# Mutants of a minibinder against a CPA2-family antiporter regulatory subunit

The target was a bacterial potassium/proton antiporter regulatory subunit (CPA2 family).

Target sequence: MSNVKETDLIGIGKKYQLETSYGDNVVIVIHDDGRRELYNYDEAENESRCVLTLNDEESRQVAGIIGGLSYKPKALETIEVALDDLMIEWYKVPNESKAITKTIGELEVRKMTGASIIAAINQDETIINPGPDYIISSGITLIVAGKRNHIKLLKQILLDK

Starting binder sequence: SGERIAKERYLKRRVREILEARYEPDYELLDEVMDSAARVMNKYGLDPDKVVYVVEVVAEQMGDDGEAALKILKAIFEDLLAQ

All structures and binding outcomes below were computed by a prediction model, not measured, and are at best plausible estimates.

## 1. Mutant p.Val54Ile + p.Gln61Lys

The p.Val54Ile + p.Gln61Lys mutant was predicted to bind less strongly than the starting design, which remained the current lead. In binder helix 3, Val54 had rested against target Val81, Leu83 and Ile88, and the larger isoleucine lost Leu83. Lys61 kept the glutamine's contact with target Trp90 but not with Ile79. The effects of the two mutations could not be separated.

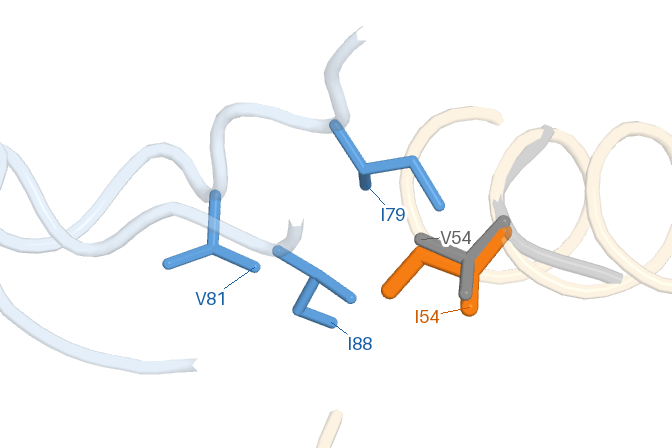
p.Val54Ile beside target Ile79, Val81 and Ile88, with the old side chain gray, the new one orange and target residues blue. In every panel, a dashed line is a polar contact in that particular model; the text follows the consensus of the predictions, so the two can differ.

## 2. Mutant p.Val54Ala + p.Lys71Leu

Per the model, p.Val54Ala + p.Lys71Leu probably enhanced recognition of the target, and the mutant became the current lead. Ala54 retained only target Val81, while Leu71, in helix 4, met target Ile128 as lysine had. Contacts alone did not explain the gain. Alanine may have relieved crowding, or uncharged leucine may have better suited its hydrophobic partner.

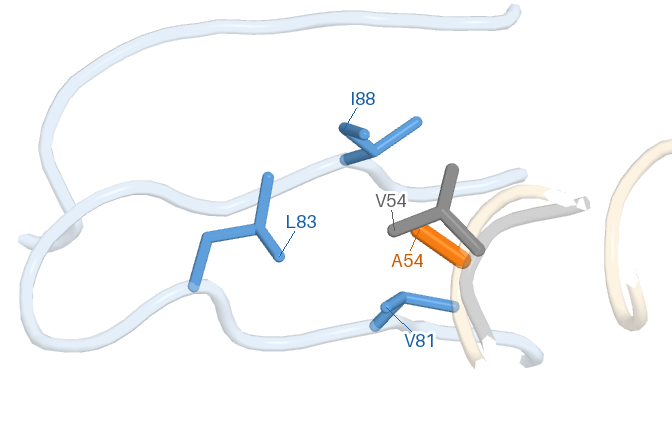
p.Val54Ala beside target Val81, Leu83 and Ile88.

## 3. Mutant p.Tyr44Trp + p.Tyr53Phe + p.Val57Leu

By the model's reckoning, p.Tyr44Trp + p.Tyr53Phe + p.Val57Leu gave a far weaker binder than the current lead and was discarded. Trp44, in helix 2, preserved the contact with target Leu86. In helix 3, Phe53 lost the tyrosine's marginal contact with target Val81, and Leu57 kept Val81 but lost Trp90. Binder Ala54 also separated from target Val81, suggesting that this helix sat less snugly.

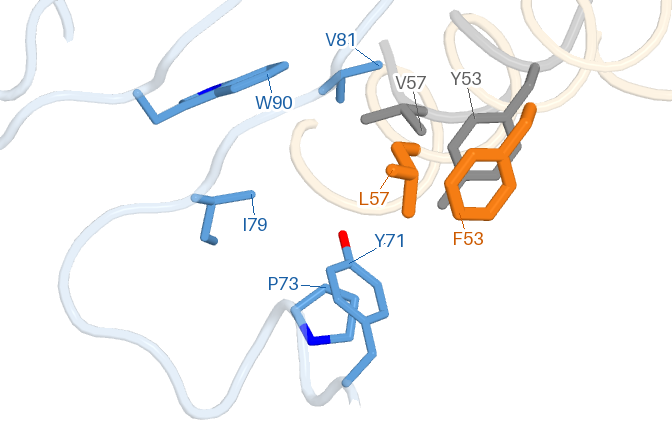
p.Val57Leu and p.Tyr53Phe with target Tyr71, Pro73, Ile79, Val81 and Trp90.

## 4. Mutant p.Ile76Val

The p.Ile76Val mutant was expected to bind about as strongly as the current lead, which was retained. From helix 4, valine reached target Ile88 and Ile118 just as isoleucine had, so the extra carbon appeared dispensable.

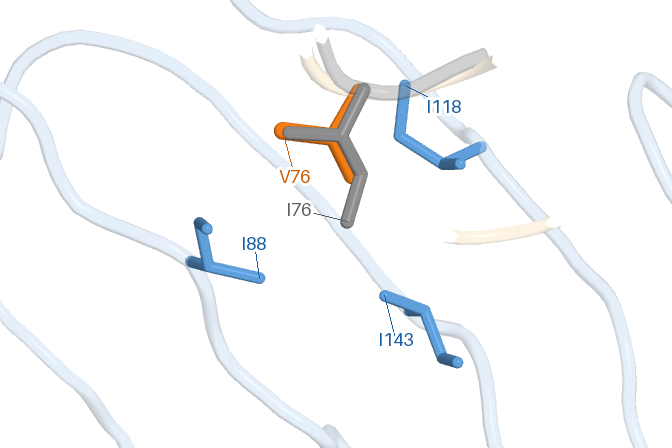
p.Ile76Val beside target Ile88, Ile118 and Ile143.

## 5. Mutant p.Leu46Phe + p.Val51Arg

Per the model, p.Leu46Phe + p.Val51Arg probably impaired recognition severely, and neither mutation was kept. Binder loop residue Leu46 had lain against target Leu83 and Asp84, while Val51 in helix 3 had grazed Leu83. The mutant could not be placed reliably, so its contacts were unknown. Added bulk or charge near target Leu83 was a possible cause.

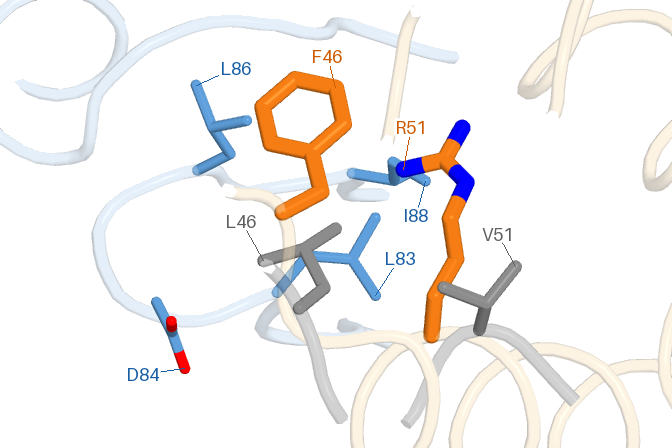
p.Leu46Phe and p.Val51Arg laid onto the earlier pose, with target Leu83, Asp84, Leu86 and Ile88.

## 6. Mutant p.Leu71Val

By the model's reckoning, p.Leu71Val was a weaker binder than the current lead, and leucine stayed. Both side chains contacted target Ile128, leaving the decline without an obvious cause. The shorter, β-branched valine may have covered that residue less fully or suited the helix less well.

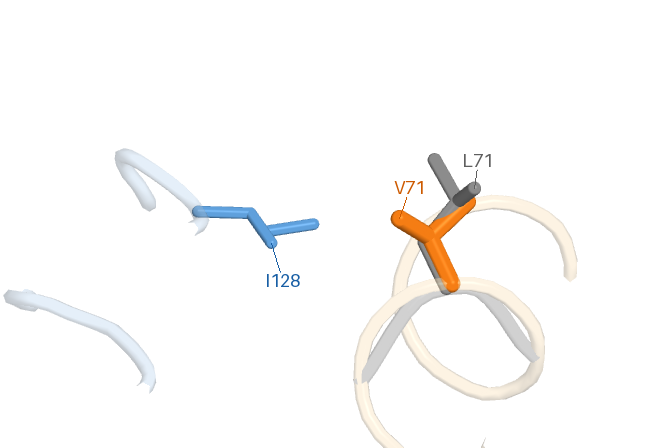
p.Leu71Val beside target Ile128.

## 7. Mutant p.Asp79Met

The p.Asp79Met mutant was predicted to bind less strongly and was not adopted. Asp79, in helix 4, had formed a salt bridge with target Arg110 and a hydrogen bond with Ser116, besides touching Ile118. Methionine gave up both polar interactions and lay against target Leu86, Ile118 and Ala145.

Elsewhere, binder Met62 and Ala68 gained target Ile121 and Thr126, respectively, but binder Tyr44, Leu46 and Lys50 lost their respective links to target Leu86, Leu83 and Asp84. The new hydrophobic contacts apparently did not compensate.

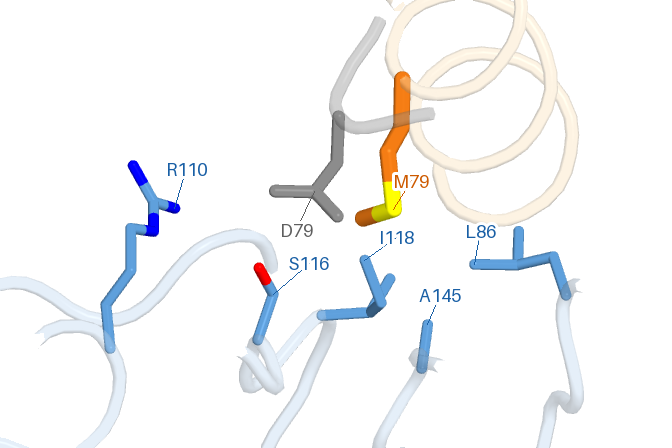
p.Asp79Met with target Leu86, Arg110, Ser116, Ile118 and Ala145.

## 8. Mutant p.Gly45Glu + p.Val51Leu + p.Gln61Leu

Per the model, p.Gly45Glu + p.Val51Leu + p.Gln61Leu probably impaired recognition, leaving the current lead in place. Binder position 45 had no consistent partner before or after. Leu51 engaged target Leu83 more fully than valine had, and Leu61 added target Leu69 to Ile79 and Trp90. These gains did not account for the decline, although replacing a loop glycine could have strained the binder's backbone.

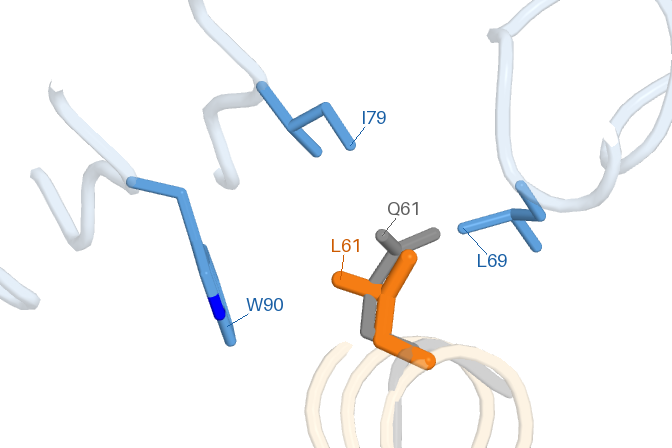
p.Gln61Leu beside target Leu69, Ile79 and Trp90.

## 9. Mutant p.Lys50Arg + p.Ala54Val + p.Asp79Ser

By the model's reckoning, p.Lys50Arg + p.Ala54Val + p.Asp79Ser was a weaker binder than the current lead and was set aside. In helix 3, Arg50 traded the lysine's salt bridge with target Asp84 for a hydrogen bond to the Ala82 backbone, and Val54 met target Leu83 and Ile88 instead of Val81. Ser79 still bonded to target Ser116 but lost Arg110 and Ile118. Binder Leu46 also parted from target Asp84. The missing salt bridges plausibly contributed, although no mutation was isolated.

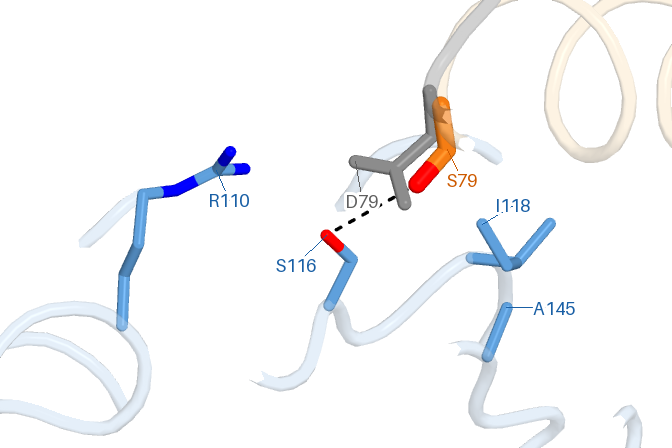
p.Asp79Ser with target Arg110, Ser116, Ile118 and Ala145.

## 10. Mutant p.Leu80Phe

The p.Leu80Phe mutant was predicted to bind more strongly and became the current lead. Near the end of helix 4, leucine had reached only target Leu86, whereas phenylalanine also reached Ile88 and Ala145. The aromatic ring likely filled hydrophobic space over these strands that leucine had left open.

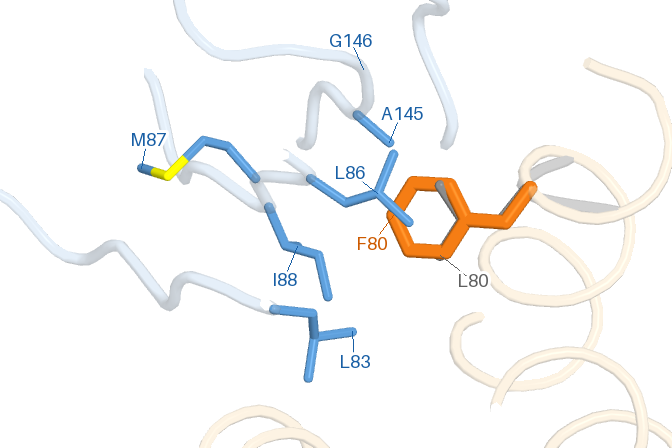
p.Leu80Phe among target Leu83, Leu86, Met87, Ile88, Ala145 and Gly146.

## 11. Mutant p.Ala21Ser

Per the model, p.Ala21Ser probably left recognition intact, and the current lead was unchanged. Neither residue at this helix 1 position made persistent contact with the target, consistent with the neutral result.

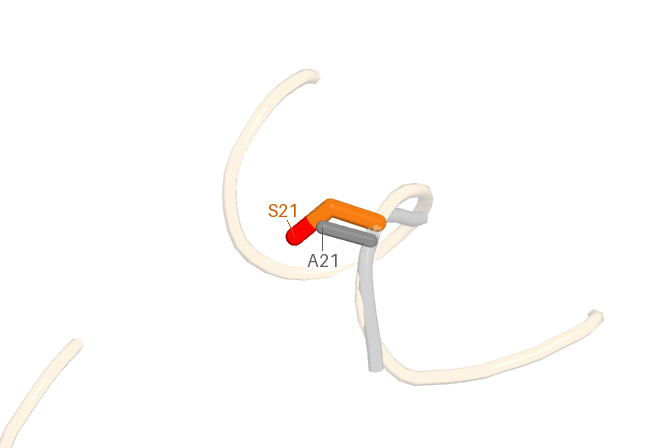
p.Ala21Ser, with no target residue close enough to be drawn.

## 12. Mutant p.Ala54Ile

By the model's reckoning, p.Ala54Ile was a far weaker binder than the current lead and was rejected. In the lead, Ala54 sat against target Leu83. Isoleucine added Ile88, but binder Leu46 lost target Asp84 and binder Phe80 lost target Ala145. This single mutation suggested that bulk at position 54 displaced other parts of the interface.

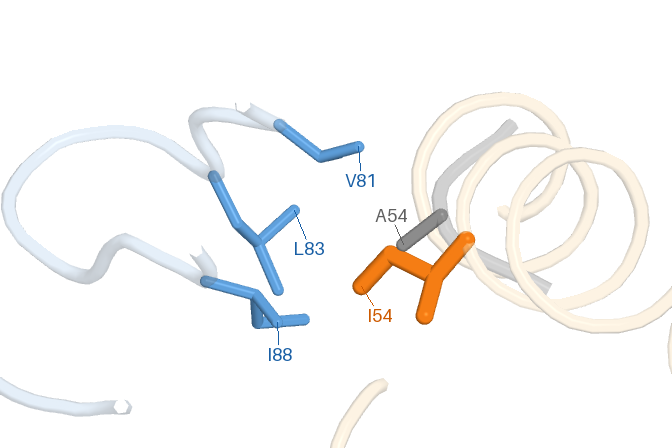
p.Ala54Ile beside target Val81, Leu83 and Ile88.

## 13. Mutant p.Tyr53Trp + p.Ile72Val + p.Phe80Met

The p.Tyr53Trp + p.Ile72Val + p.Phe80Met mutant was expected to bind much less strongly and was not carried forward. Trp53 contacted target Leu69 in place of Val81. In helix 4, Val72 kept target Ile143 but lost Ala119 and Ile128, while Met80 kept Leu86 and exchanged Ile88 and Ala145 for Leu83. The salt bridge from binder Lys50 to target Asp84 also disappeared. Thinner hydrophobic coverage by helix 4 may have been part of the cost.

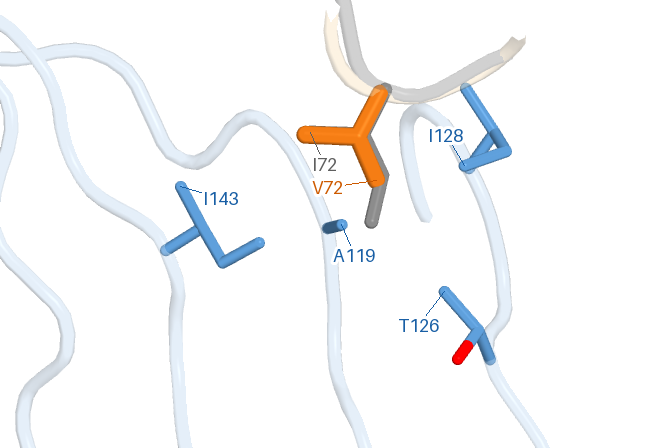
p.Ile72Val with target Ala119, Thr126, Ile128 and Ile143.

## 14. Mutant p.Ala54Tyr + p.Leu71Arg

Per the model, p.Ala54Tyr + p.Leu71Arg probably impaired recognition greatly, so the current lead stood. Where alanine had met only target Leu83, Tyr54 also touched Val81, Ala82 and Ile88 and hydrogen-bonded to the backbone of Val81 and Leu86. Arg71 stayed against target Ile128, but binder Phe80 lost target Ile88. Crowding at position 54 and a charge beside hydrophobic Ile128 were both plausible penalties.

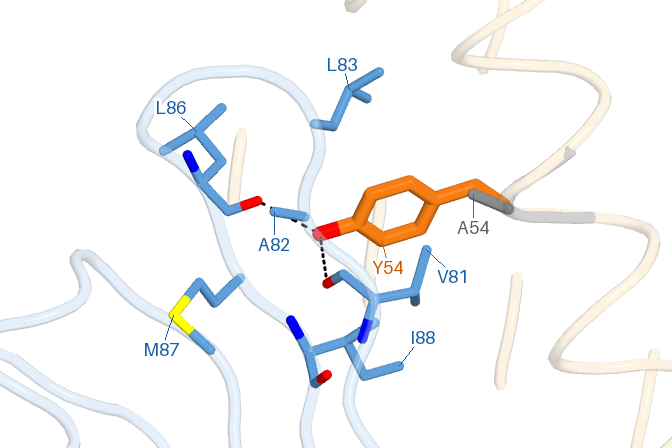
p.Ala54Tyr with target Val81, Ala82, Leu83, Leu86, Met87 and Ile88.

## 15. Mutant p.Tyr53His + p.Ala75Leu + p.Ile76Val

By the model's reckoning, p.Tyr53His + p.Ala75Leu + p.Ile76Val was a stronger binder than the current lead and replaced it. His53 only brushed target Val81, which tyrosine had contacted more fully. In helix 4, Ala75 had skimmed target Ile118, Ile128 and Asn129, whereas Leu75 settled against Ile118 and Asn129. Val76 added target Ala145 to Ile88 and Ile118.

Binder Met62 gained target Thr126, and target Ile118 gained binder Ile72 while losing binder Asp79. Binder Gln83 formed a hydrogen bond to the backbone of target Gly114. Since p.Ile76Val alone had been neutral in an earlier lead, Leu75 was an appealing explanation, but its contribution was not isolated.

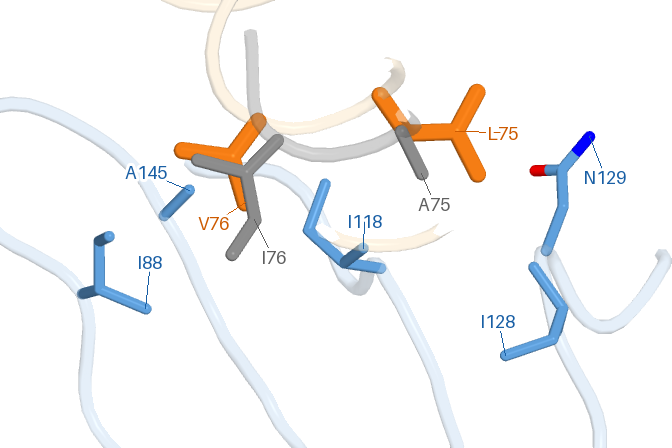
p.Ile76Val and p.Ala75Leu with target Ile88, Ile118, Ile128, Asn129 and Ala145.

## Final design

Mutant 15 was the best overall, with a confidently modelled interface and far better predicted binding than the starting design. It carried p.Tyr53His + p.Val54Ala + p.Lys71Leu + p.Ala75Leu + p.Ile76Val + p.Leu80Phe.

Final binder sequence: SGERIAKERYLKRRVREILEARYEPDYELLDEVMDSAARVMNKYGLDPDKVVHAVEVVAEQMGDDGEAALLILKLVFEDFLAQ

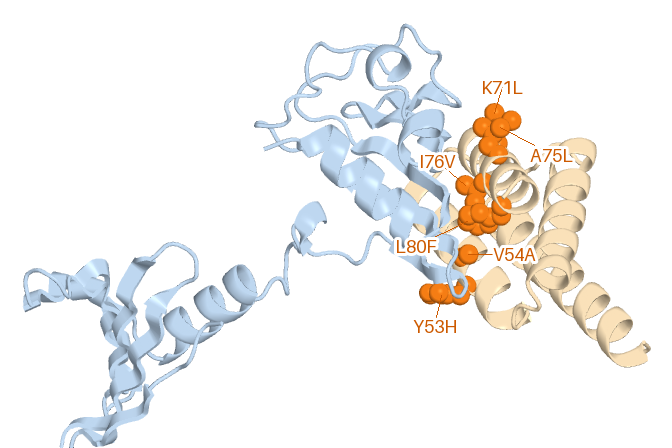
The final complex, with the target pale blue, the binder pale orange and side chains that differ from the start as orange spheres.

## What the predictions favored

The predictions favored hydrophobic coverage of the target's strands by binder helices 3 and 4. On helix 4, this meant leucine at 71 against target Ile128, isoleucine at 72 against Ile118, Ala119, Ile128 and Ile143, and leucine at 75 against Ile118 and Asn129. Position 76 accepted valine or isoleucine. Phenylalanine at 80, over target Leu86, Ile88 and Ala145, was the only improvement traced to a single mutation.

On helix 3, the preferred arrangement placed a small alanine at 54 beside target Val81 and Leu83, with binder Val57, Val58 and Gln61 against target Trp90. Binder Tyr44 and Leu46 covered target Leu86 and Leu83. Two salt bridges accompanied this hydrophobic surface: binder Lys50 with target Asp84, and binder Asp79 with target Arg110, supported by a hydrogen bond to Ser116.

The clearest changes to avoid were a bulky residue at binder position 54, valine at 71 and loss of the aspartate at 79. Enlarging positions 46 and 51 together was also disfavored. Additional local contacts did not ensure better predicted binding, particularly when they came at the expense of salt bridges or of packing elsewhere.